# Design review: a minibinder against an asymmetrical bis(5'-nucleosyl)-tetraphosphatase

The target was bis(5'-nucleosyl)-tetraphosphatase [asymmetrical] from the PVC group, an enzyme that cleaves dinucleoside tetraphosphates. Its site comprised several strands and neighboring loops, with a mixture of aromatic, aliphatic and charged side chains.

Target sequence: MPQSLKSCGVLITRGDPIDSFLLMEHADRWDLPKGHVDPGETDIECALREMEEETGIPRSAVQLDPDFSFVQRYEVCNKRTNGVWVPKTLLIFLGTLVEDSPITLTEHIGCRWFPWAPPHMIQTRAIDPLLEAVEAYLRDKP

Starting 66-residue minibinder: QPEPLFEFDLNDEEDKELFAAYLESRGITTPEEVRALLKELGLFERFIKIFLKYWKKKQREKAAAQ

The two are predicted to dock like this:
């Protein structure tokens, strides 16, 4: 049982200025491509690997913004944690799709490109705060 | 103190039971409170309805056992 968990993922966007972003369809809710860090991986390596595994988009097709990251800290409890509450850090990088790439689904049942139209009201506790942080970051970028 | 961000898979029976136990431990006792939390988590409406039916059944069974 790990004492703490970390997951890394990518908010994949299209357009300059941004016009859409990709969410993956879980059976019961929308989610980002993300997953737990493997031993020896950096956070960026994890985020890109999970993106490739879950969407089929190669890392060469996405350019990460080196100056943006979004962090959430919370507790999780599920069968993976054997019913124990475990601290978790979620780290999301901002990526721009620079080459069209077909999406290959693995663990999700679908995906959708959402229009970039802040304010967003998709998921109050996770997705919406991320999108708000991205909006603020882009507005303040020199 | 970090707020729980529920990564329960509500299609998984064990996760569903863990979430139900969490609700009990927090004193969340009304369908309205449960619905509001599930909506904040972004669950699709059909899954909110399915979970509420399950949860209401569990509440009746618990009451009958007392």
């Amino acid at each position: 049982m790990p004492q703490s968990l970390k997951s890394c993922g990518v908010l994949i966007t299209r357009g300059d200025p941004i016009d859409s972003f990709l969410l993956m369809e879980h059976a019961d809710r929308w989610d980002l491509p993300k997953g737990h860090v493997d031993p020896g991986e950096t956070d960026i390596e994890c985020a890109l690997r999970e993106m490739e595994e879950e969407t089929g988009i190669p890392r060469s097709a996405v350019q990460l913004d080196p100056d943006f990251s979004f962090v959430q800290r919370y507790e999780v409890c599920n069968k993976r944690t054997n019913g124990v509450w475990v601290p978790k850090t979620l780290l999301i990088f901002l990526g721009t799709l620079v080459e069209d790439s077909p999406i290959t689904l693995t663990e999700h049942i679908g995906c959708r490109w959402f229009p970039w139209a802040p304010p967003h009201m998709i998921q109050t506790r996770a997705i919406d705060p991320l999108l708000e942080a991205v909006e603020a970051y882009l507005r303040d970028k020199p | 103190q970090p707020e729980p961000l529920f990564e329960f898979d509500l299609n998984d029976e064990e996760d569903k039971e863990l979430f139900a136990a969490y609700l009990e431990s927090r004193g969340i006792t009304t369908p309205e409170e449960v619905r509001a939390l599930l909506k904040e988590l972004g669950l699709f409406e059909r899954f909110i309805k399915i979970f509420l039916k399950y949860w209401k059944k569990k509440q009746r069974e618990k009451a009958a056992a007392q």

The binder's N-terminal loop initially ran along target Tyr74, Val76 and Arg125, and its first helix met the target loop spanning Cys77 to Trp85. Binder Phe44 and Phe47 rested against another target loop, around Ala27 and Asp28.

All structures and binding outcomes here came from computation, not experiment. Each variant was compared with the baseline, the best design up to that point, and every substitution was in the binder.

## 1. N11V

N11V left predicted affinity about the same. Binder Asn11, in the N-terminal loop, had only grazed target Ala27 and Asp28. Valine settled against Ala27, but the closer contact brought no clear benefit, and asparagine stayed.

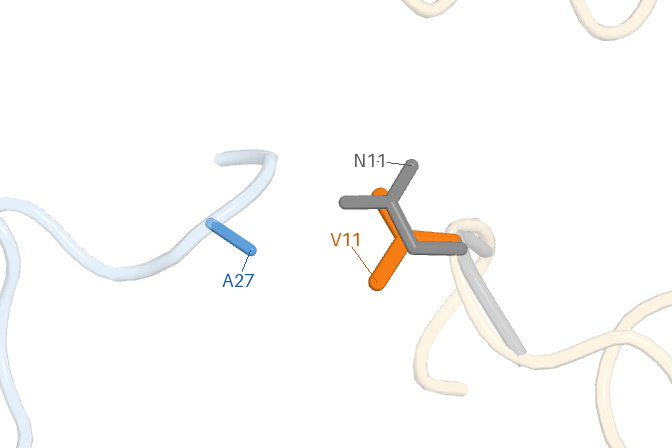
N11V beside target Ala27, with the old side chain in gray, the new one in orange and the target in blue. In every panel, a dashed line is a polar contact in that particular model; the text follows the consensus of the predictions, so the two can differ.

## 2. P2E

The P2E variant ranked level with the baseline and was not kept. Binder Pro2 had leaned on target Tyr74, whereas glutamate found no steady partner. Binder Glu7 gained a backbone hydrogen bond to target Asn78, so the proline contact may have been either dispensable or compensated.

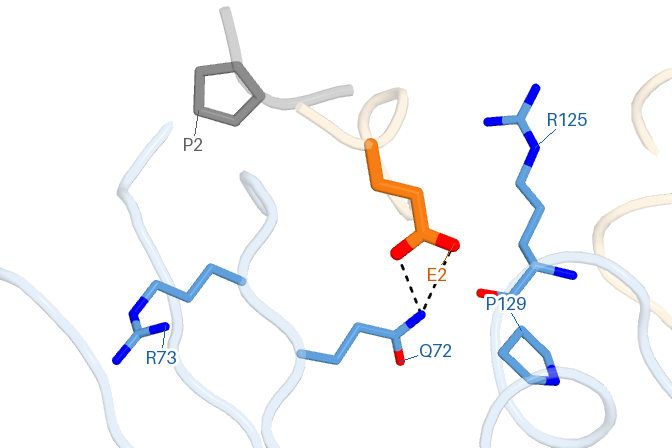
P2E with target Gln72, Arg73, Arg125 and Pro129, the old binder overlaid on the new pose.

## 3. F8W

F8W was favored by the calculation and entered the baseline. Binder Phe8 had touched target Cys77 and made a backbone hydrogen bond to target Arg29. Tryptophan instead hydrogen-bonded to the Cys77 backbone and lay against target Asn78. Its indole NH, a donor that phenylalanine lacks, plausibly suited this loop's available backbone, although neighboring contacts also shifted.

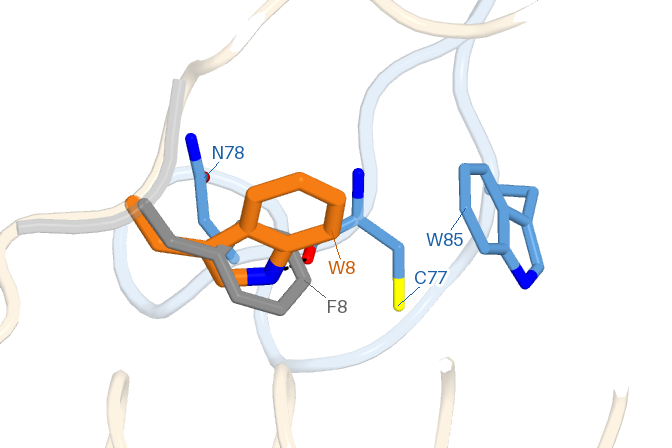
F8W with target Cys77, Asn78 and Trp85.

## 4. Q1D

The calculation was indifferent to Q1D, and the baseline stood. Neither glutamine nor aspartate held a steady target contact at the binder's N-terminus. Elsewhere, binder Trp8 reached target Trp85 and binder Arg46 hydrogen-bonded to the backbone of target Ala27, without evident benefit.

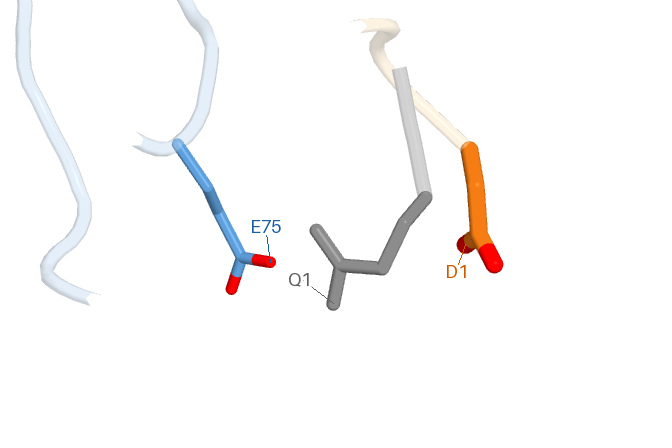
Q1D shown with target Glu75.

## 5. F6M

With F6M, the binder was predicted to bind more tightly, and methionine was carried forward. Both side chains lay against target Arg29 from the N-terminal loop, so the direct contact did not explain the gain. The flexible methionine may have let other residues settle, since binder Trp8 now met target Trp85 and binder Leu43 met target Asp28.

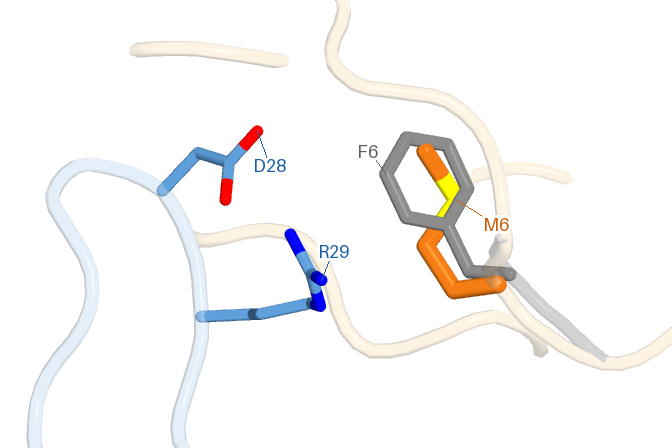
F6M beside target Asp28 and Arg29.

## 6. L18Q

Predicted affinity was lower for L18Q, which was dropped. Leu18, in the binder's first helix, had rested on target Asn78 and Gly83, while glutamine only brushed these residues and Cys77. The polar amide probably covered this loop less well than leucine, and a new contact between binder Leu5 and target Gln72 did not make up the difference.

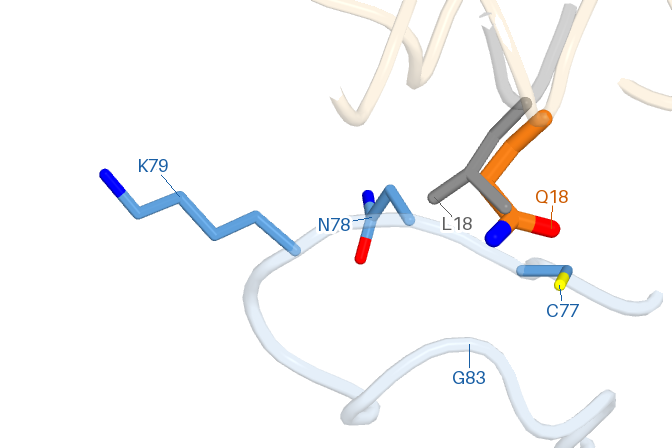
L18Q facing target Cys77, Asn78, Lys79 and Gly83.

## 7. P4L and E40K

Together, P4L and E40K ranked far lower, and neither was kept. Binder Pro4 had made a backbone hydrogen bond to target Arg125; leucine instead pressed against target Tyr74 and Arg125. Glu40, in the binder's second helix, had contacted target Thr124 and formed a salt bridge with Arg125, but lysine scarcely reached either. Reversing the charge beside an arginine was a plausible cost, though this variant could not separate the two substitutions.

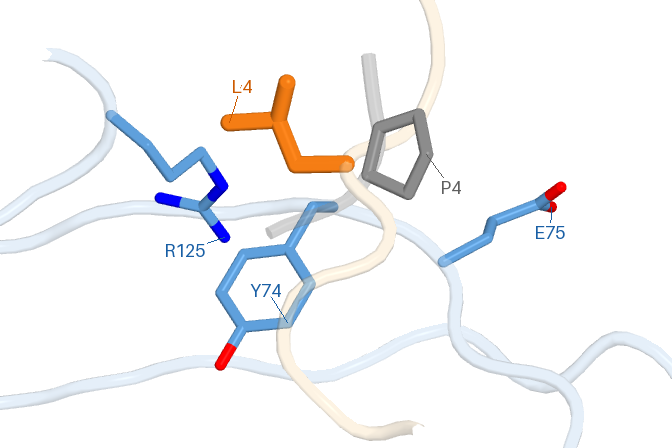
P4L with target Tyr74, Glu75 and Arg125.

## 8. L41I

The L41I variant was predicted to bind more weakly, so leucine remained. Isoleucine preserved the backbone hydrogen bond from the binder's second helix to target Gln123 but lost leucine's contact with target Arg125. Branching closer to the backbone may have spoiled that fit. Binder Pro2 also left target Tyr74, and binder Phe44 left target Ala27.

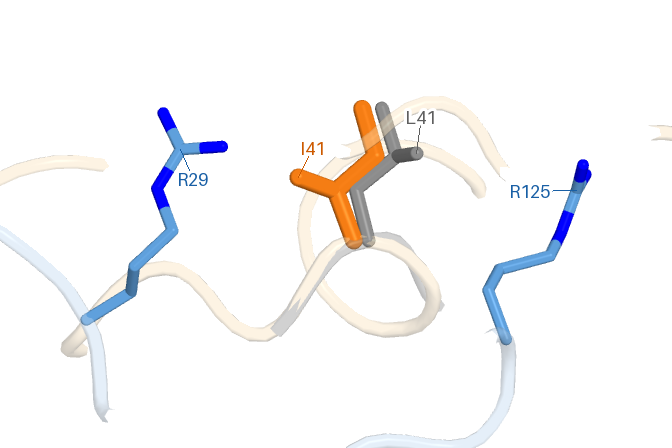
L41I with target Arg29 and Arg125.

## 9. E3S and D15E

The combination of E3S and D15E ranked higher, and both joined the baseline. Binder Glu3 had formed a salt bridge with target Arg125, which serine only skimmed. In the first helix, binder Glu15 kept aspartate's hydrogen bond to the backbone of target Lys79 and also nestled against that residue, presumably helped by its extra methylene.

Binder Pro4 gained contacts with target Gln72 and Tyr74, and its backbone hydrogen bond moved from target Arg125 to Gln123. Binder Pro2 and Leu5 both released Tyr74. Either substitution, or both, could have produced the gain.

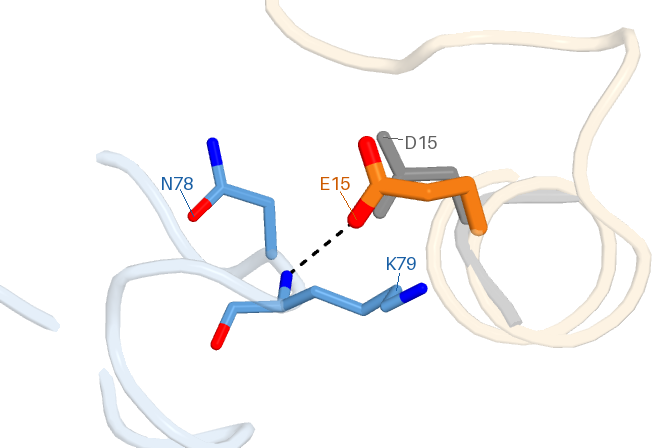
D15E beside target Asn78 and Lys79.

## 10. P4F

P4F was strongly disfavored by the calculation and was discarded. Binder Pro4 had fitted against target Gln72, Tyr74 and Arg125. Phenylalanine retained only the Tyr74 packing, and its backbone bonded to Arg125 instead of target Gln123. Binder Leu5 lost target Leu90, and binder Leu41 lost its bond to Gln123, suggesting that the compact, rigid proline had helped position other parts of the interface.

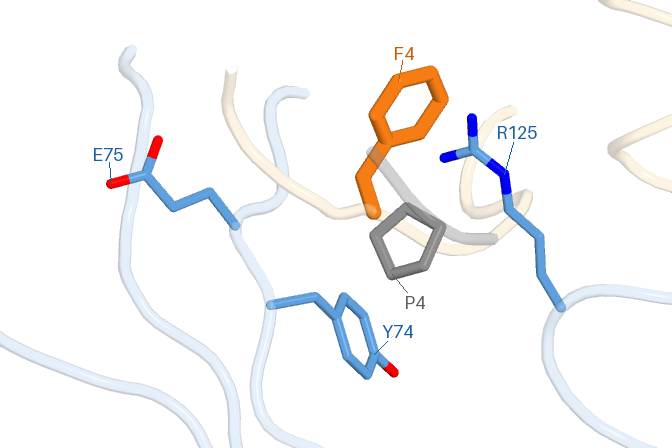
P4F with target Tyr74, Glu75 and Arg125, the old binder overlaid on the new pose.

## 11. L5R

L5R lowered predicted affinity, leaving the baseline unchanged. Binder Leu5 had sat among target Lys34, Leu90 and Ala126. Arginine kept the latter two and exchanged Lys34 for target Tyr74, while binder Pro4 lost its hydrogen bond to target Gln123. A positive charge was probably a poor match for a partly nonpolar patch bordered by lysine.

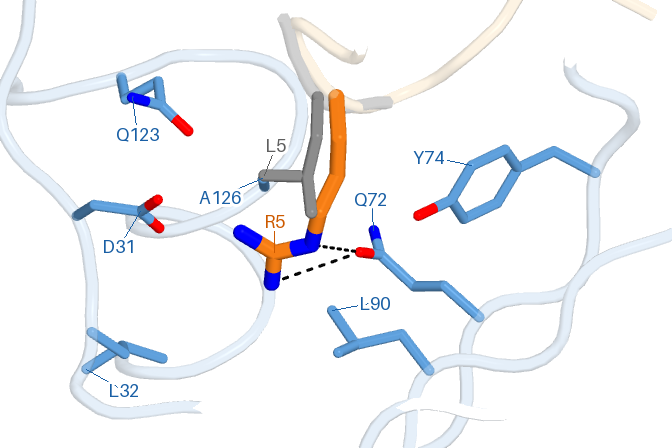
L5R among target residues including Tyr74, Leu90, Gln123 and Ala126.

## 12. Q1D

On the updated baseline, Q1D again ranked about the same and was not adopted. Either side chain made only glancing contact with target Arg73, Tyr74 and Glu75, consistent with a terminus that contributed little. Binder Leu41 picked up a contact with target Arg125, to no apparent effect.

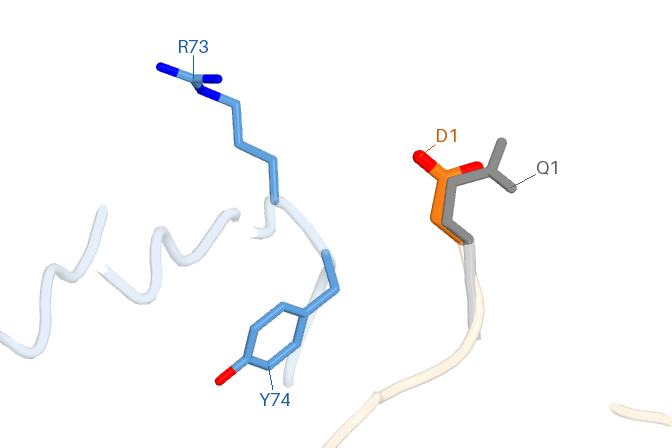
Q1D near target Arg73 and Tyr74.

## 13. M6F

The reversion M6F was predicted to bind far worse, and methionine stayed. Phenylalanine still lay against target Arg29, but binder Pro4 lost its contacts with target Gln72 and Tyr74 and switched its backbone bond from target Gln123 to Arg125. The rigid ring seemed to fit poorly with the baseline's loop arrangement, even though binder Ser3 and Leu5 gained contacts.

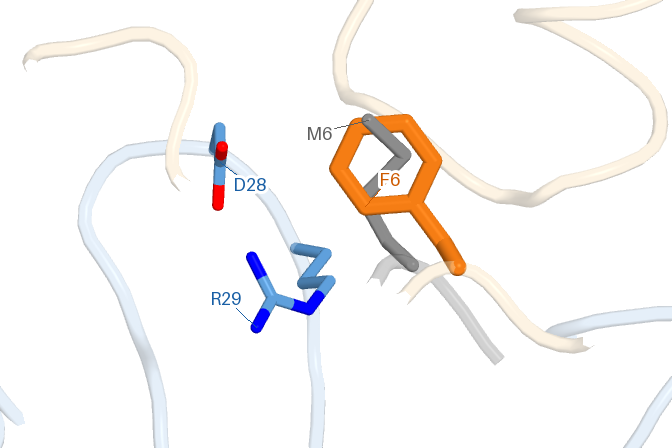
M6F beside target Asp28 and Arg29.

## 14. F44W

Predicted affinity was much lower with F44W, which was rejected. Phe44, in the loop before the binder's third helix, had fitted against target Ala27, Asp28, Arg29 and Trp30. Tryptophan kept the main-chain hydrogen bond with Asp28 but traded Ala27 for target Glu25. Binder Pro4 also lost target Gln72, Tyr74 and Gln123, so the larger ring may have shifted how the binder sat.

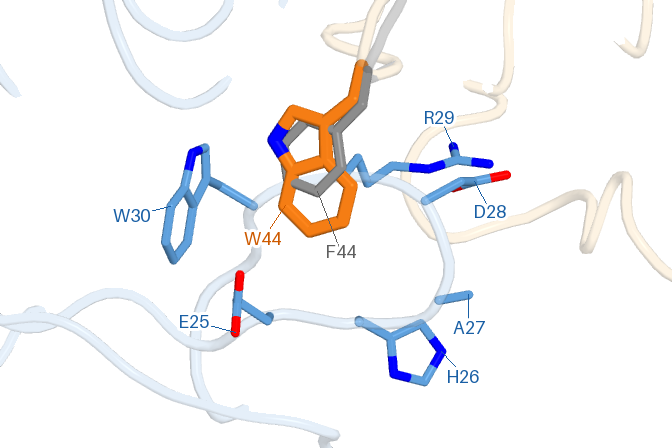
F44W against the target segment from Glu25 to Trp30.

## 15. L5Y and E7Q

The variant carrying L5Y and E7Q ranked far below the baseline and was set aside. Binder Tyr5 gave up leucine's contacts with target Lys34 and Leu90, hydrogen-bonding to target Gln72 and touching Arg125 and Ala126. Binder Gln7 stayed against target Val76 but lost glutamate's salt bridge to target Lys88 and hydrogen bond to target Tyr74. Binder Pro4 lost contacts too. Added bulk and lost charge were both plausible causes, and neither was tested alone.

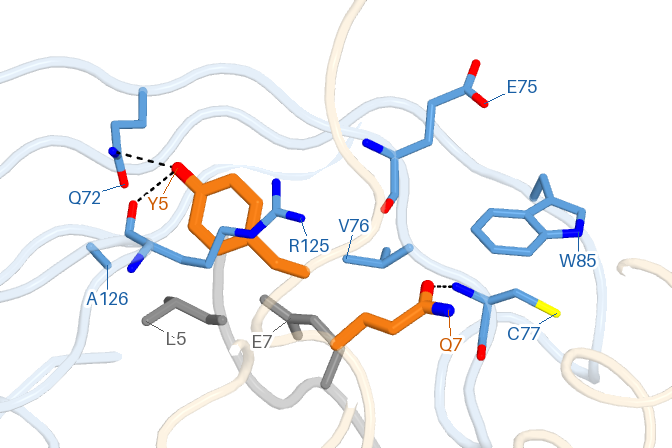
L5Y and E7Q with target residues including Gln72, Val76, Trp85, Arg125 and Ala126.

## 16. L18A

L18A was predicted to bind much more weakly, so leucine was retained. Binder Leu18 had covered target Asn78 and Lys79, whereas alanine made no lasting contact. A new salt bridge from binder Glu14 to Lys79 did not compensate. Together with L18Q, this suggested that the position needed both reach and nonpolar character.

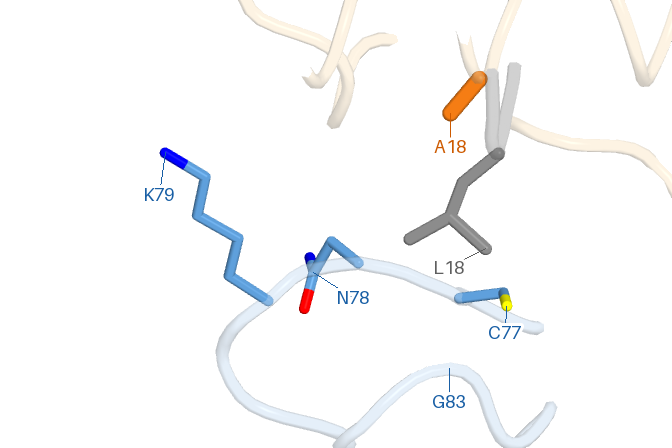
L18A facing target Cys77, Asn78, Lys79 and Gly83.

## 17. M6Q

The calculation strongly disfavored M6Q, and the baseline held. Glutamine replaced methionine's packing against target Arg29 with a backbone hydrogen bond to it. Binder Pro4 lost target Gln72 and Gln123, and binder Leu5 lost target Leu90. Since phenylalanine also ranked lower, methionine probably succeeded by being both flexible and nonpolar.

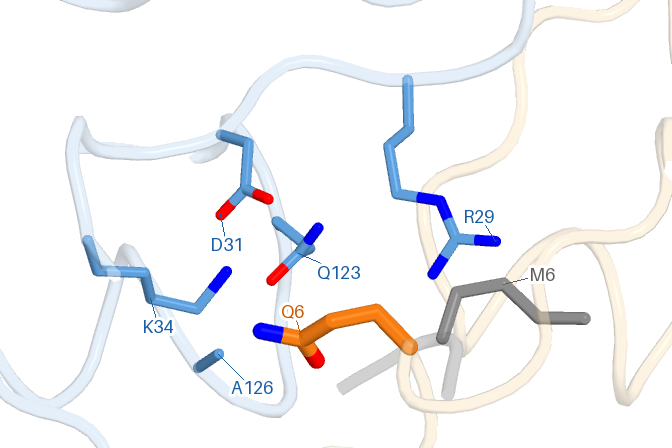
M6Q with target Arg29, Asp31, Lys34, Gln123 and Ala126.

## The final design and what the predictions favored

The best design was variant 9, which carried E3S, F6M, F8W and D15E. It ranked far higher than the starting design, and its interface was predicted with confidence.

Final sequence: QPSPLMEWDLNDEEEKELFAAYLESRGITTPEEVRALLKELGLFERFIKIFLKYWKKKQREKAAAQ

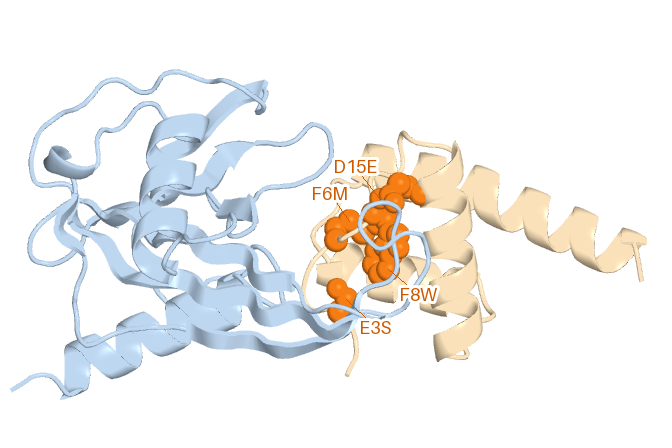
The whole final complex, with the target in pale blue, the binder in pale orange and the side chains that differ from the start as orange spheres.

Much of the modelled interface rested on the binder's N-terminal loop. The predictions favored a compact proline at position 4 against target Gln72, Tyr74 and Arg125, an aliphatic leucine at 5 against target Leu90 and Ala126, and a flexible, nonpolar methionine at 6 beside target Arg29. At 8, they preferred tryptophan, which could donate a hydrogen bond to the backbone of target Cys77.

Beyond that loop, they favored leucine at binder position 18 over target Asn78 and Lys79, leucine at 41 near target Gln123, and phenylalanine at 44 against target Ala27 through Trp30. Binder glutamates at 7, 15 and 40 engaged target Lys88, Lys79 and Arg125, respectively, although support for each, as for binder Ser3, came only from paired substitutions.

The substitutions tried at binder positions 1, 2 and 11 made little difference. The predictions argued against larger rings at 4 and 44, positive charge at 5, an aromatic ring or polar amide at 6, a small or polar side chain at 18, and branching next to the backbone at 41.